Nanobody mutations against a Chloroflexota PCRF domain-containing protein

The target is a PCRF domain-containing protein from Chloroflexota, possibly just one domain of it.

Target sequence: MDALKQEVRQAWEERVIEAQTKIWETIEPELARWQYEQMNAQRLLSKAQDQAGRETWQTQVDVYQMLVIEAENDLEKEQEELALCEAMIAEIDADLAASD

Starting nanobody, numbered sequentially along the chain: QVQLVESGGGLVQAGDSLRLACAASGIDLSTYSIGWFRQAPGKEREYIARITGSDGRTYYADSVKGRYTISRDNAKNTAYLQMNSLKPEDTANYYCAAVDKSSLYFNFIIDSYWGQGTQVTVSS

Backbone model:
Amino acid sequence: MDALKQEVRQAWEERVIEAQTKIWETIEPELARWQYEQMNAQRLLSKAQDQAGRETWQTQVDVYQMLVIEAENDLEKEQEELALCEAMIAEIDADLAASD
Amino acid sequence: QVQLVESGGGLVQAGDSLRLACAASGIDLSTYSIGWFRQAPGKEREYIARITGSDGRTYYADSVKGRYTISRDNAKNTAYLQMNSLKPEDTANYYCAAVDKSSLYFNFIIDSYWGQGTQVTVSS
Repeated sequence: MDALKQEVRQAWEERVIEAQTKIWETIEPELARWQYEQMNAQRLLSKAQDQAGRETWQTQVDVYQMLVIEAENDLEKEQEELALCEAMIAEIDADLAASD
Repeated sequence: QVQLVESGGGLVQAGDSLRLACAASGIDLSTYSIGWFRQAPGKEREYIARITGSDGRTYYADSVKGRYTISRDNAKNTAYLQMNSLKPEDTANYYCAAVDKSSLYFNFIIDSYWGQGTQVTVSS
């Protein structure tokens, strides 16, 4: 019984690591990059001297805004996964403590 | 040669639904991401939704989550935006765009193609 609970607990912990890895190695670095590139595109838009330049940099501002919003949504999804996994681990730990 | 044409806009009342379409030619929507943006008078253009190419993943801005649904019909090379529970603040010119995120790995500017827009007006 307790050995099976430990195996289930380990499966949840592996999901925690997977979600943390996505956040730290992909989502947060991409979000920071897209925010930086959006700021840079906004700066170039403010300096544009003709309509072609304004259209080019306005398009880039819009597309980088999309990338930022999507990365924020991906982050929220992984944070929700972490909260689920942590709640399930806490439940297993409470059950194990009760059986002492 | 790439052309995106939006349709389905119009005048509706608050609470109504509309379905916008984005018909593409010159590109294959099954491999491109299609996004929807909108621009209200006097405001900056706002991203609202995207469907990715081959895996069909969807994204929504917070302002439209739960009310809008993006979809795609690959046989018709057309993307759709189903808009429910429309509000006066949804009044805008709606644009579809085909976006190639992978272009960031090879150059400084994200490649994108844009339609001319379709007007949606929501009266109270």

Nothing here is measured in a lab: every structure is predicted, and every outcome is a computed judgment of the interface.

1. The first candidate makes two mutations in the starting nanobody, Y59E in CDR2 and I110A in CDR3. Y59 rests against target E70, while I110 contacts target V63 and Y64 and hydrogen bonds to Q60 through its backbone. Predicted binding is reduced, and the starting design remains the baseline. The model finds no reliable placement for the mutant. Shortening the isoleucine may remove useful hydrophobic contact, and E59 may be repelled by target E70, but the two effects cannot be separated.

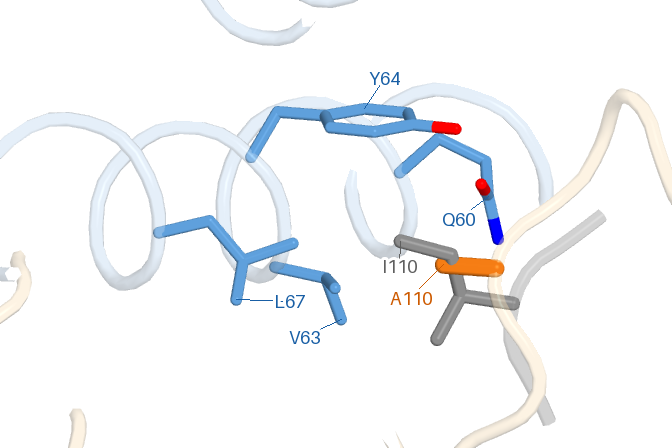
I110A beside target Q60, V63, Y64 and L67, with the old side chain in gray, the new one in orange and target residues in blue. These views use one predicted model apiece and draw its polar contacts as dashes; the description keeps to bonds found in a majority of the models.

2. Y59L and I110G replace the same two binder residues, the tyrosine on target E70 and the isoleucine on target V63 and Y64. The pair is computed to be unfavorable and is dropped. The pose is too uncertain to read. Leucine brings no charge, so repulsion cannot account for both candidates, whereas loss of the I110 side chain or the Y59 ring could.

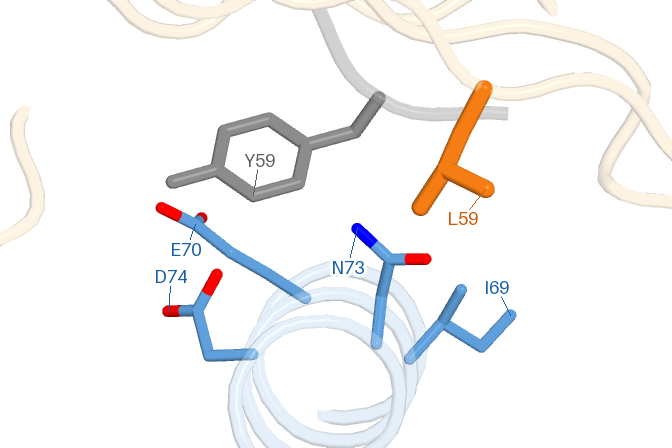
Y59L with target I69, E70, N73 and D74.

3. This candidate combines Y59T with F108G in CDR3. Y59 lies on target E70, and F108 only grazes target Q60 and Y64. The modelled interaction gets stronger, and both mutations enter the baseline. T59 contacts target I69 and hydrogen bonds to N73, the G108 backbone hydrogen bonds to target Y64, and binder L104 gains contact with target R33. Removing a little-used ring may let the loop backbone approach the helix, although either mutation could supply the gain.

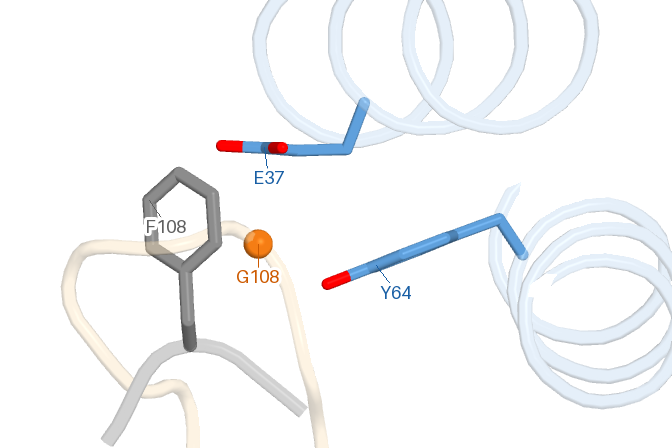
F108G with target E37 and Y64.

4. G108Q puts a polar side chain on the binder glycine whose backbone bonds to target Y64. Predicted binding is reduced, so glycine stays. Q108 merely brushes Y64, and the hydrogen bond is gone. CDR2 contacts also shift, with T59 moving from target I69 to E70 and R57 gaining a salt bridge to E70. A side chain at 108 probably hinders the loop shape that allows the backbone bond.

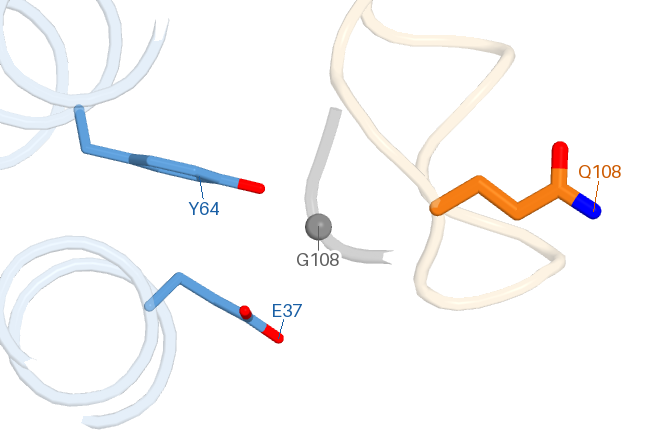
G108Q near target E37 and Y64.

5. T59S removes a methyl group from the binder and G108A adds one. In the baseline, T59 meets target I69 and N73, and G108 bonds to target Y64. The modelled interaction gets weaker, and neither mutation is kept. With no dependable pose, the reasons are tentative: serine may cover I69 less well, or even alanine may restrict the loop.

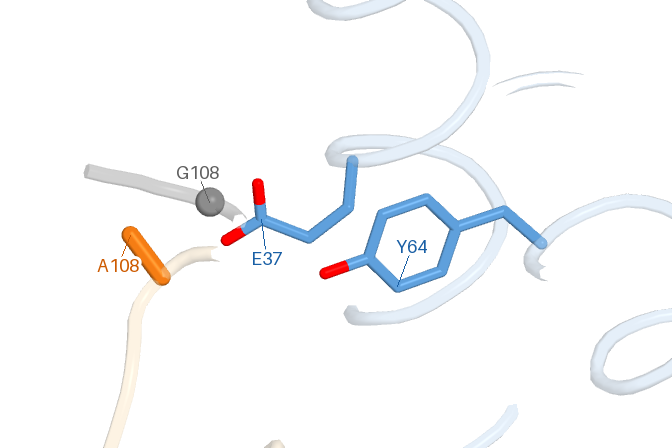
G108A with target E37 and Y64, the variant superimposed on the earlier design's pose.

6. G108V places a branched hydrophobic side chain at the binder's backbone contact with target Y64. The mutation is computed to be unfavorable and is discarded. The complex is not predicted with confidence. Since polar glutamine and nonpolar valine each fall short of glycine, size or backbone freedom seems to matter more here than polarity.

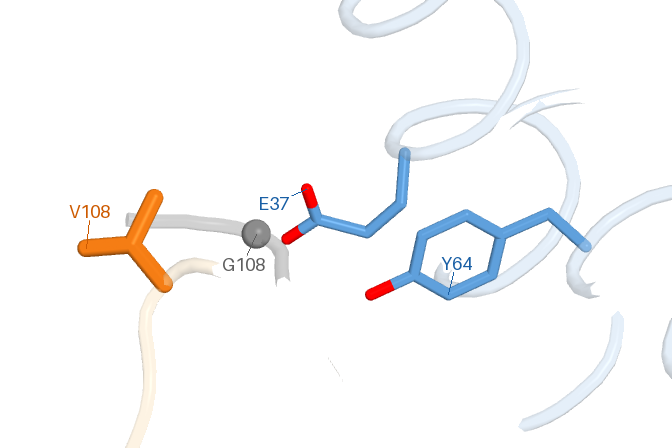
G108V alongside target E37 and Y64.

7. Two CDR3 mutations come together, L104K and G108F. L104 lies against target R33, W34 and Y64, and G108 bonds to that same tyrosine. Predicted binding is reduced, leaving the baseline as it is. No new contacts can be assigned reliably. The restored phenylalanine may cost the backbone bond, and lysine may sit poorly near the positive charge of target R33.

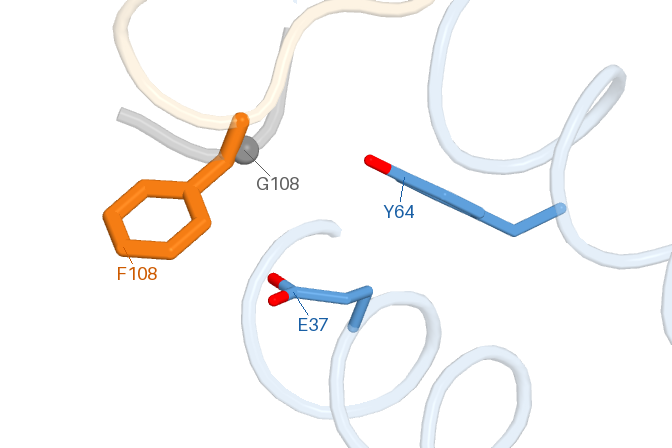
G108F next to target E37 and Y64.

8. G108H and I110T alter two binder residues that meet target Y64, with I110 also touching target Q60 and V63. The modelled interaction gets much weaker, and the candidate is set aside. Its placement on the target is unresolved. Histidine may constrain the loop, while the smaller, more polar threonine offers less hydrophobic surface to the helix.

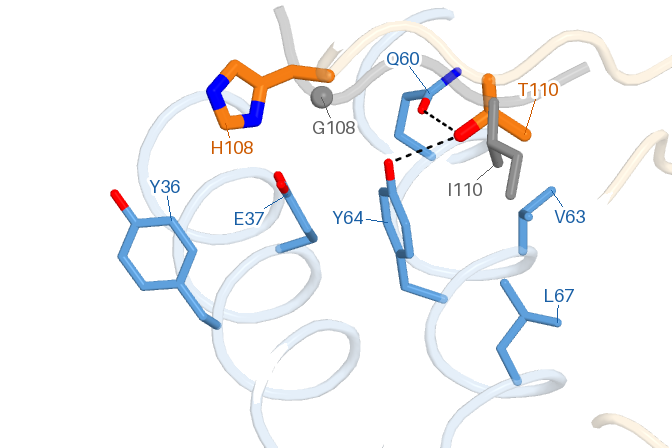
I110T and G108H among target Y36, E37, Q60, V63, Y64 and L67.

9. I109Q changes the CDR3 isoleucine that sits against target W57 and Q60. This is computed to be unfavorable, so I109 is retained. The model gives no trustworthy pose, but the single mutation ties the loss to this position. A branched hydrocarbon probably suits the tryptophan ring better than a flexible side chain ending in an amide.

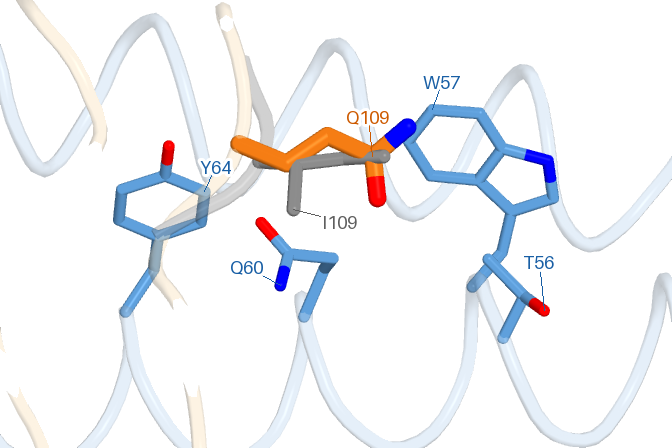
I109Q with target T56, W57, Q60 and Y64.

10. The candidate pairs R57H in CDR2 with S112A in CDR3. R57 forms a salt bridge with target D74 and lies against the like-charged K77, while S112 makes only glancing contact with target T59 and V63. Predicted binding is reduced, and the baseline stands. The resulting pose is uncertain. Shorter, mostly neutral histidine would probably give up the salt bridge, though S112A may also contribute.

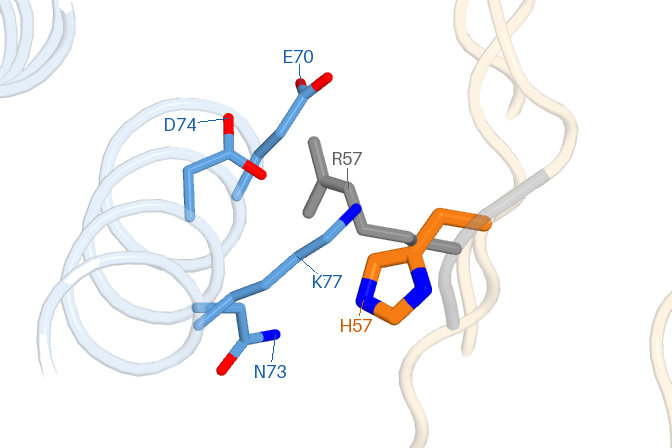
R57H with target E70, N73, D74 and K77.

11. G108Y and I110Q replace the binder glycine bonded to target Y64 and the isoleucine touching target Q60, V63 and Y64. The combination is computed to be strongly unfavorable and is not carried forward. No convincing pose emerges. As in candidate 8, a ring at 108 accompanies a polar residue at 110, which may disturb both the loop's shape and its hydrophobic contact.

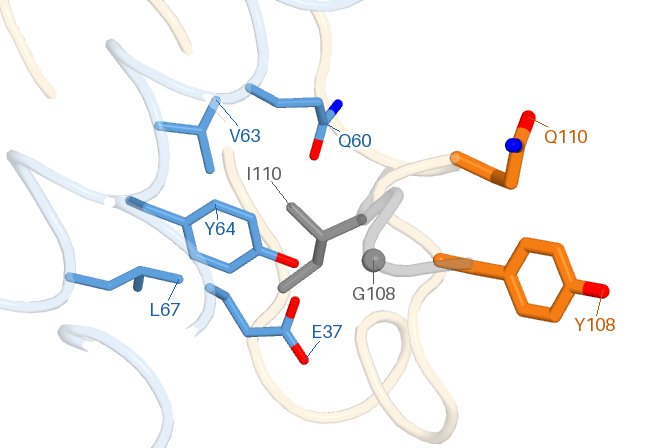
G108Y and I110Q with target E37, Q60, V63, Y64 and L67, the variant overlaid on the earlier design's pose.

12. L104P substitutes proline for the CDR3 leucine that contacts target R33, W34 and Y64. Predicted binding is greatly improved, and this candidate becomes the baseline. P104 itself has no lasting contact with the target. Binder K101 gains contact with target E30 and W34, giving up L67 and a salt bridge to E70. Binder R50 picks up target I69, and binder Y47 leaves target M66. Proline restricts backbone rotation, so the benefit may come from a CDR3 shape that positions neighboring residues better.

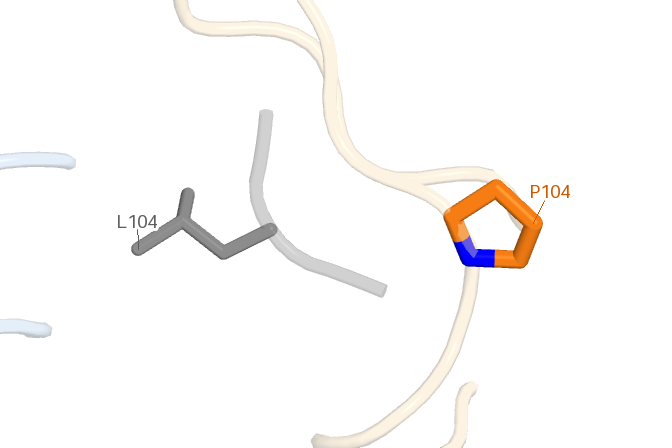
L104P with the old binder superimposed on the new pose and no target residue near enough to draw.

13. V99F and Y105F both fall in CDR3. V99 nestles against target V63, M66 and L67, and Y105 touches and hydrogen bonds to target E37. The modelled interaction gets far weaker, and both mutations are dropped. F99 keeps only M66, and F105 has no consistent target contact. Around target E70, binder S33 loses a hydrogen bond, while binder Y47 gains one and R50 gains a salt bridge. The ring at 99 may be too large for the hydrophobic patch, and F105 lacks the hydroxyl that probably bonds to E37; their separate costs are unknown.

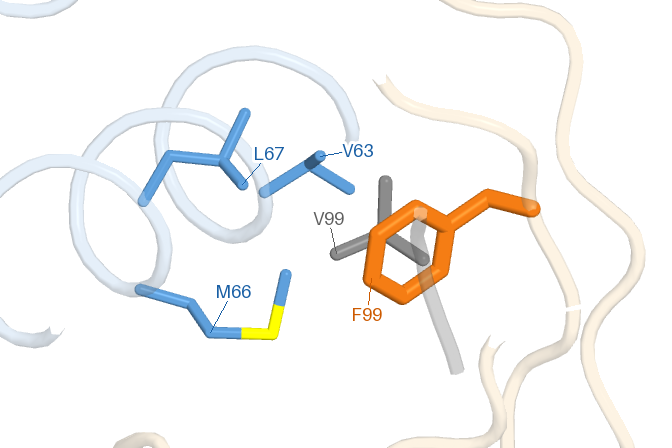
V99F with target V63, M66 and L67.

14. L29F in CDR1 comes with T59Y, which restores the starting tyrosine. L29 has no regular target contact, while T59 touches target I69 and hydrogen bonds to N73. The pair is computed to be favorable and joins the baseline. F29 stays off the target, Y59 keeps the I69 contact, and binder R50 trades I69 for a hydrogen bond to N73. Binder Y47 regains target M66, and binder Y105 gains target R33 but loses its bond to E37. Tyrosine may cover I69 better, or F29 may support the loops from within; the contacts do not settle which.

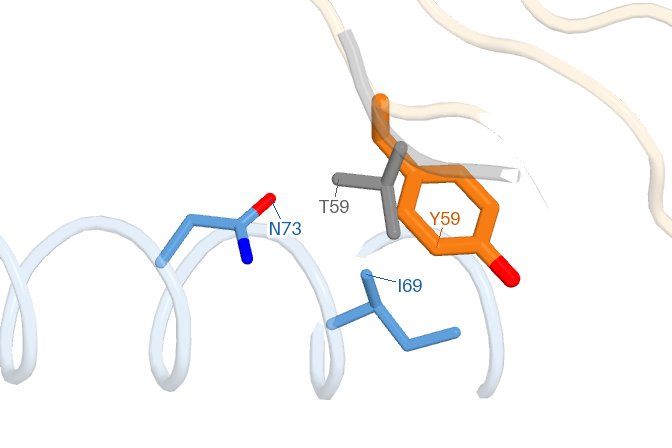
T59Y with target I69 and N73.

15. G53S adds a small side chain to a CDR2 glycine that makes no sustained contact with the target. Predicted binding is sharply reduced, so G53 is kept. S53 does not engage the target either. Binder R50 loses its bond to target N73, binder T52 leaves target E70, and binder K101 loses a salt bridge to target D74. The effect looks indirect, perhaps because the loop needs a backbone conformation that glycine adopts more easily.

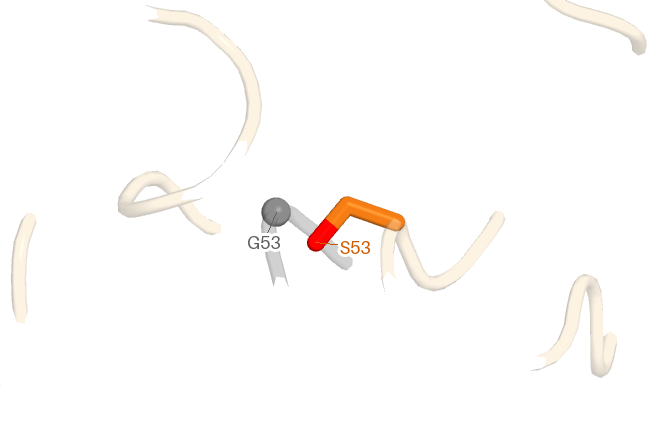
G53S, with no target residue close enough to show.

16. R57L puts a neutral, hydrophobic residue in place of the CDR2 arginine that pairs with target D74 and sits near target K77. The modelled interaction gets much weaker, and the arginine stays. L57 finds no stable partner. Other contacts rearrange, with hydrogen bonds lost from binder S33 to target E70 and from binder R50 to target N73. The salt bridge apparently outweighs any repulsion from K77, a reading that also fits R57H in candidate 10.

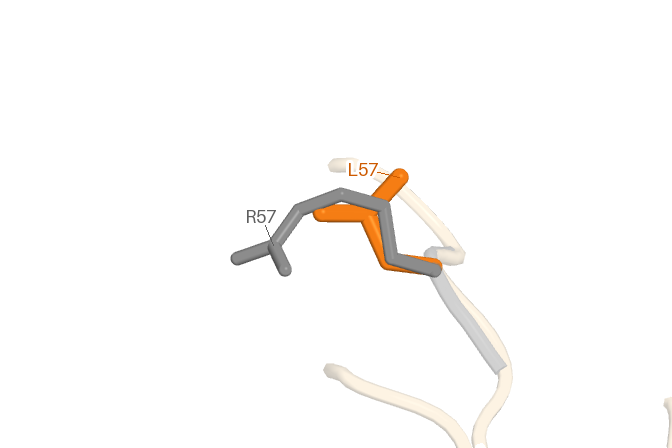
R57L with the old binder overlaid on the new pose and no target residue within drawing range.

The best design overall is candidate 14, which differs from the start by L29F, L104P and F108G. Its predicted binding is greatly improved over the starting nanobody, and its interface is modelled with moderate confidence.

Final sequence: QVQLVESGGGLVQAGDSLRLACAASGIDFSTYSIGWFRQAPGKEREYIARITGSDGRTYYADSVKGRYTISRDNAKNTAYLQMNSLKPEDTANYYCAAVDKSSPYFNGIIDSYWGQGTQVTVSS

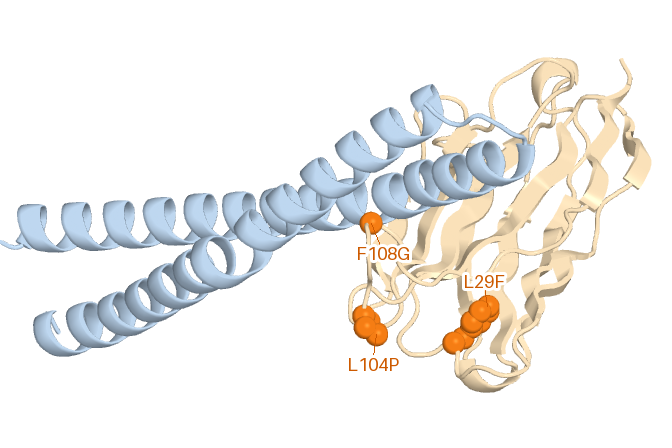
The whole final complex, with the target in pale blue, the binder in pale orange and side chains that differ from the start as orange spheres.

The predictions favor a binder that covers the target's helical surface from W57 to I69 with hydrophobic side chains of suitable size. In CDR3, compact V99 meets target V63, M66 and L67, I109 meets W57 and Q60, and I110 meets Y64 while bonding to Q60 through its backbone. Binder Y105 reaches target R33, W34 and E37, and binder Y59 covers I69. Framework F37, Y47 and W114 add aromatic contacts and R45 pairs with target D62, though no candidate tests these four.

The target's acidic residues favor positive partners in the models, with binder R57 at D74 and binder K101 at E30, E70 and D74. Hydrogen bonds from binder S33 and R50 to target E70 and N73 accompany them. Loop shape appears to matter too, with glycine preferred at binder positions 53 and 108 and proline at 104, although 53 and 104 make no steady contact themselves.

The predictions argue against adding a side chain at either glycine, removing the charge at 57 or making 109 polar. On the less direct evidence of paired mutations, they also disfavor a small or polar residue at 110, and a bulky ring at 99 combined with loss of the hydroxyl at 105.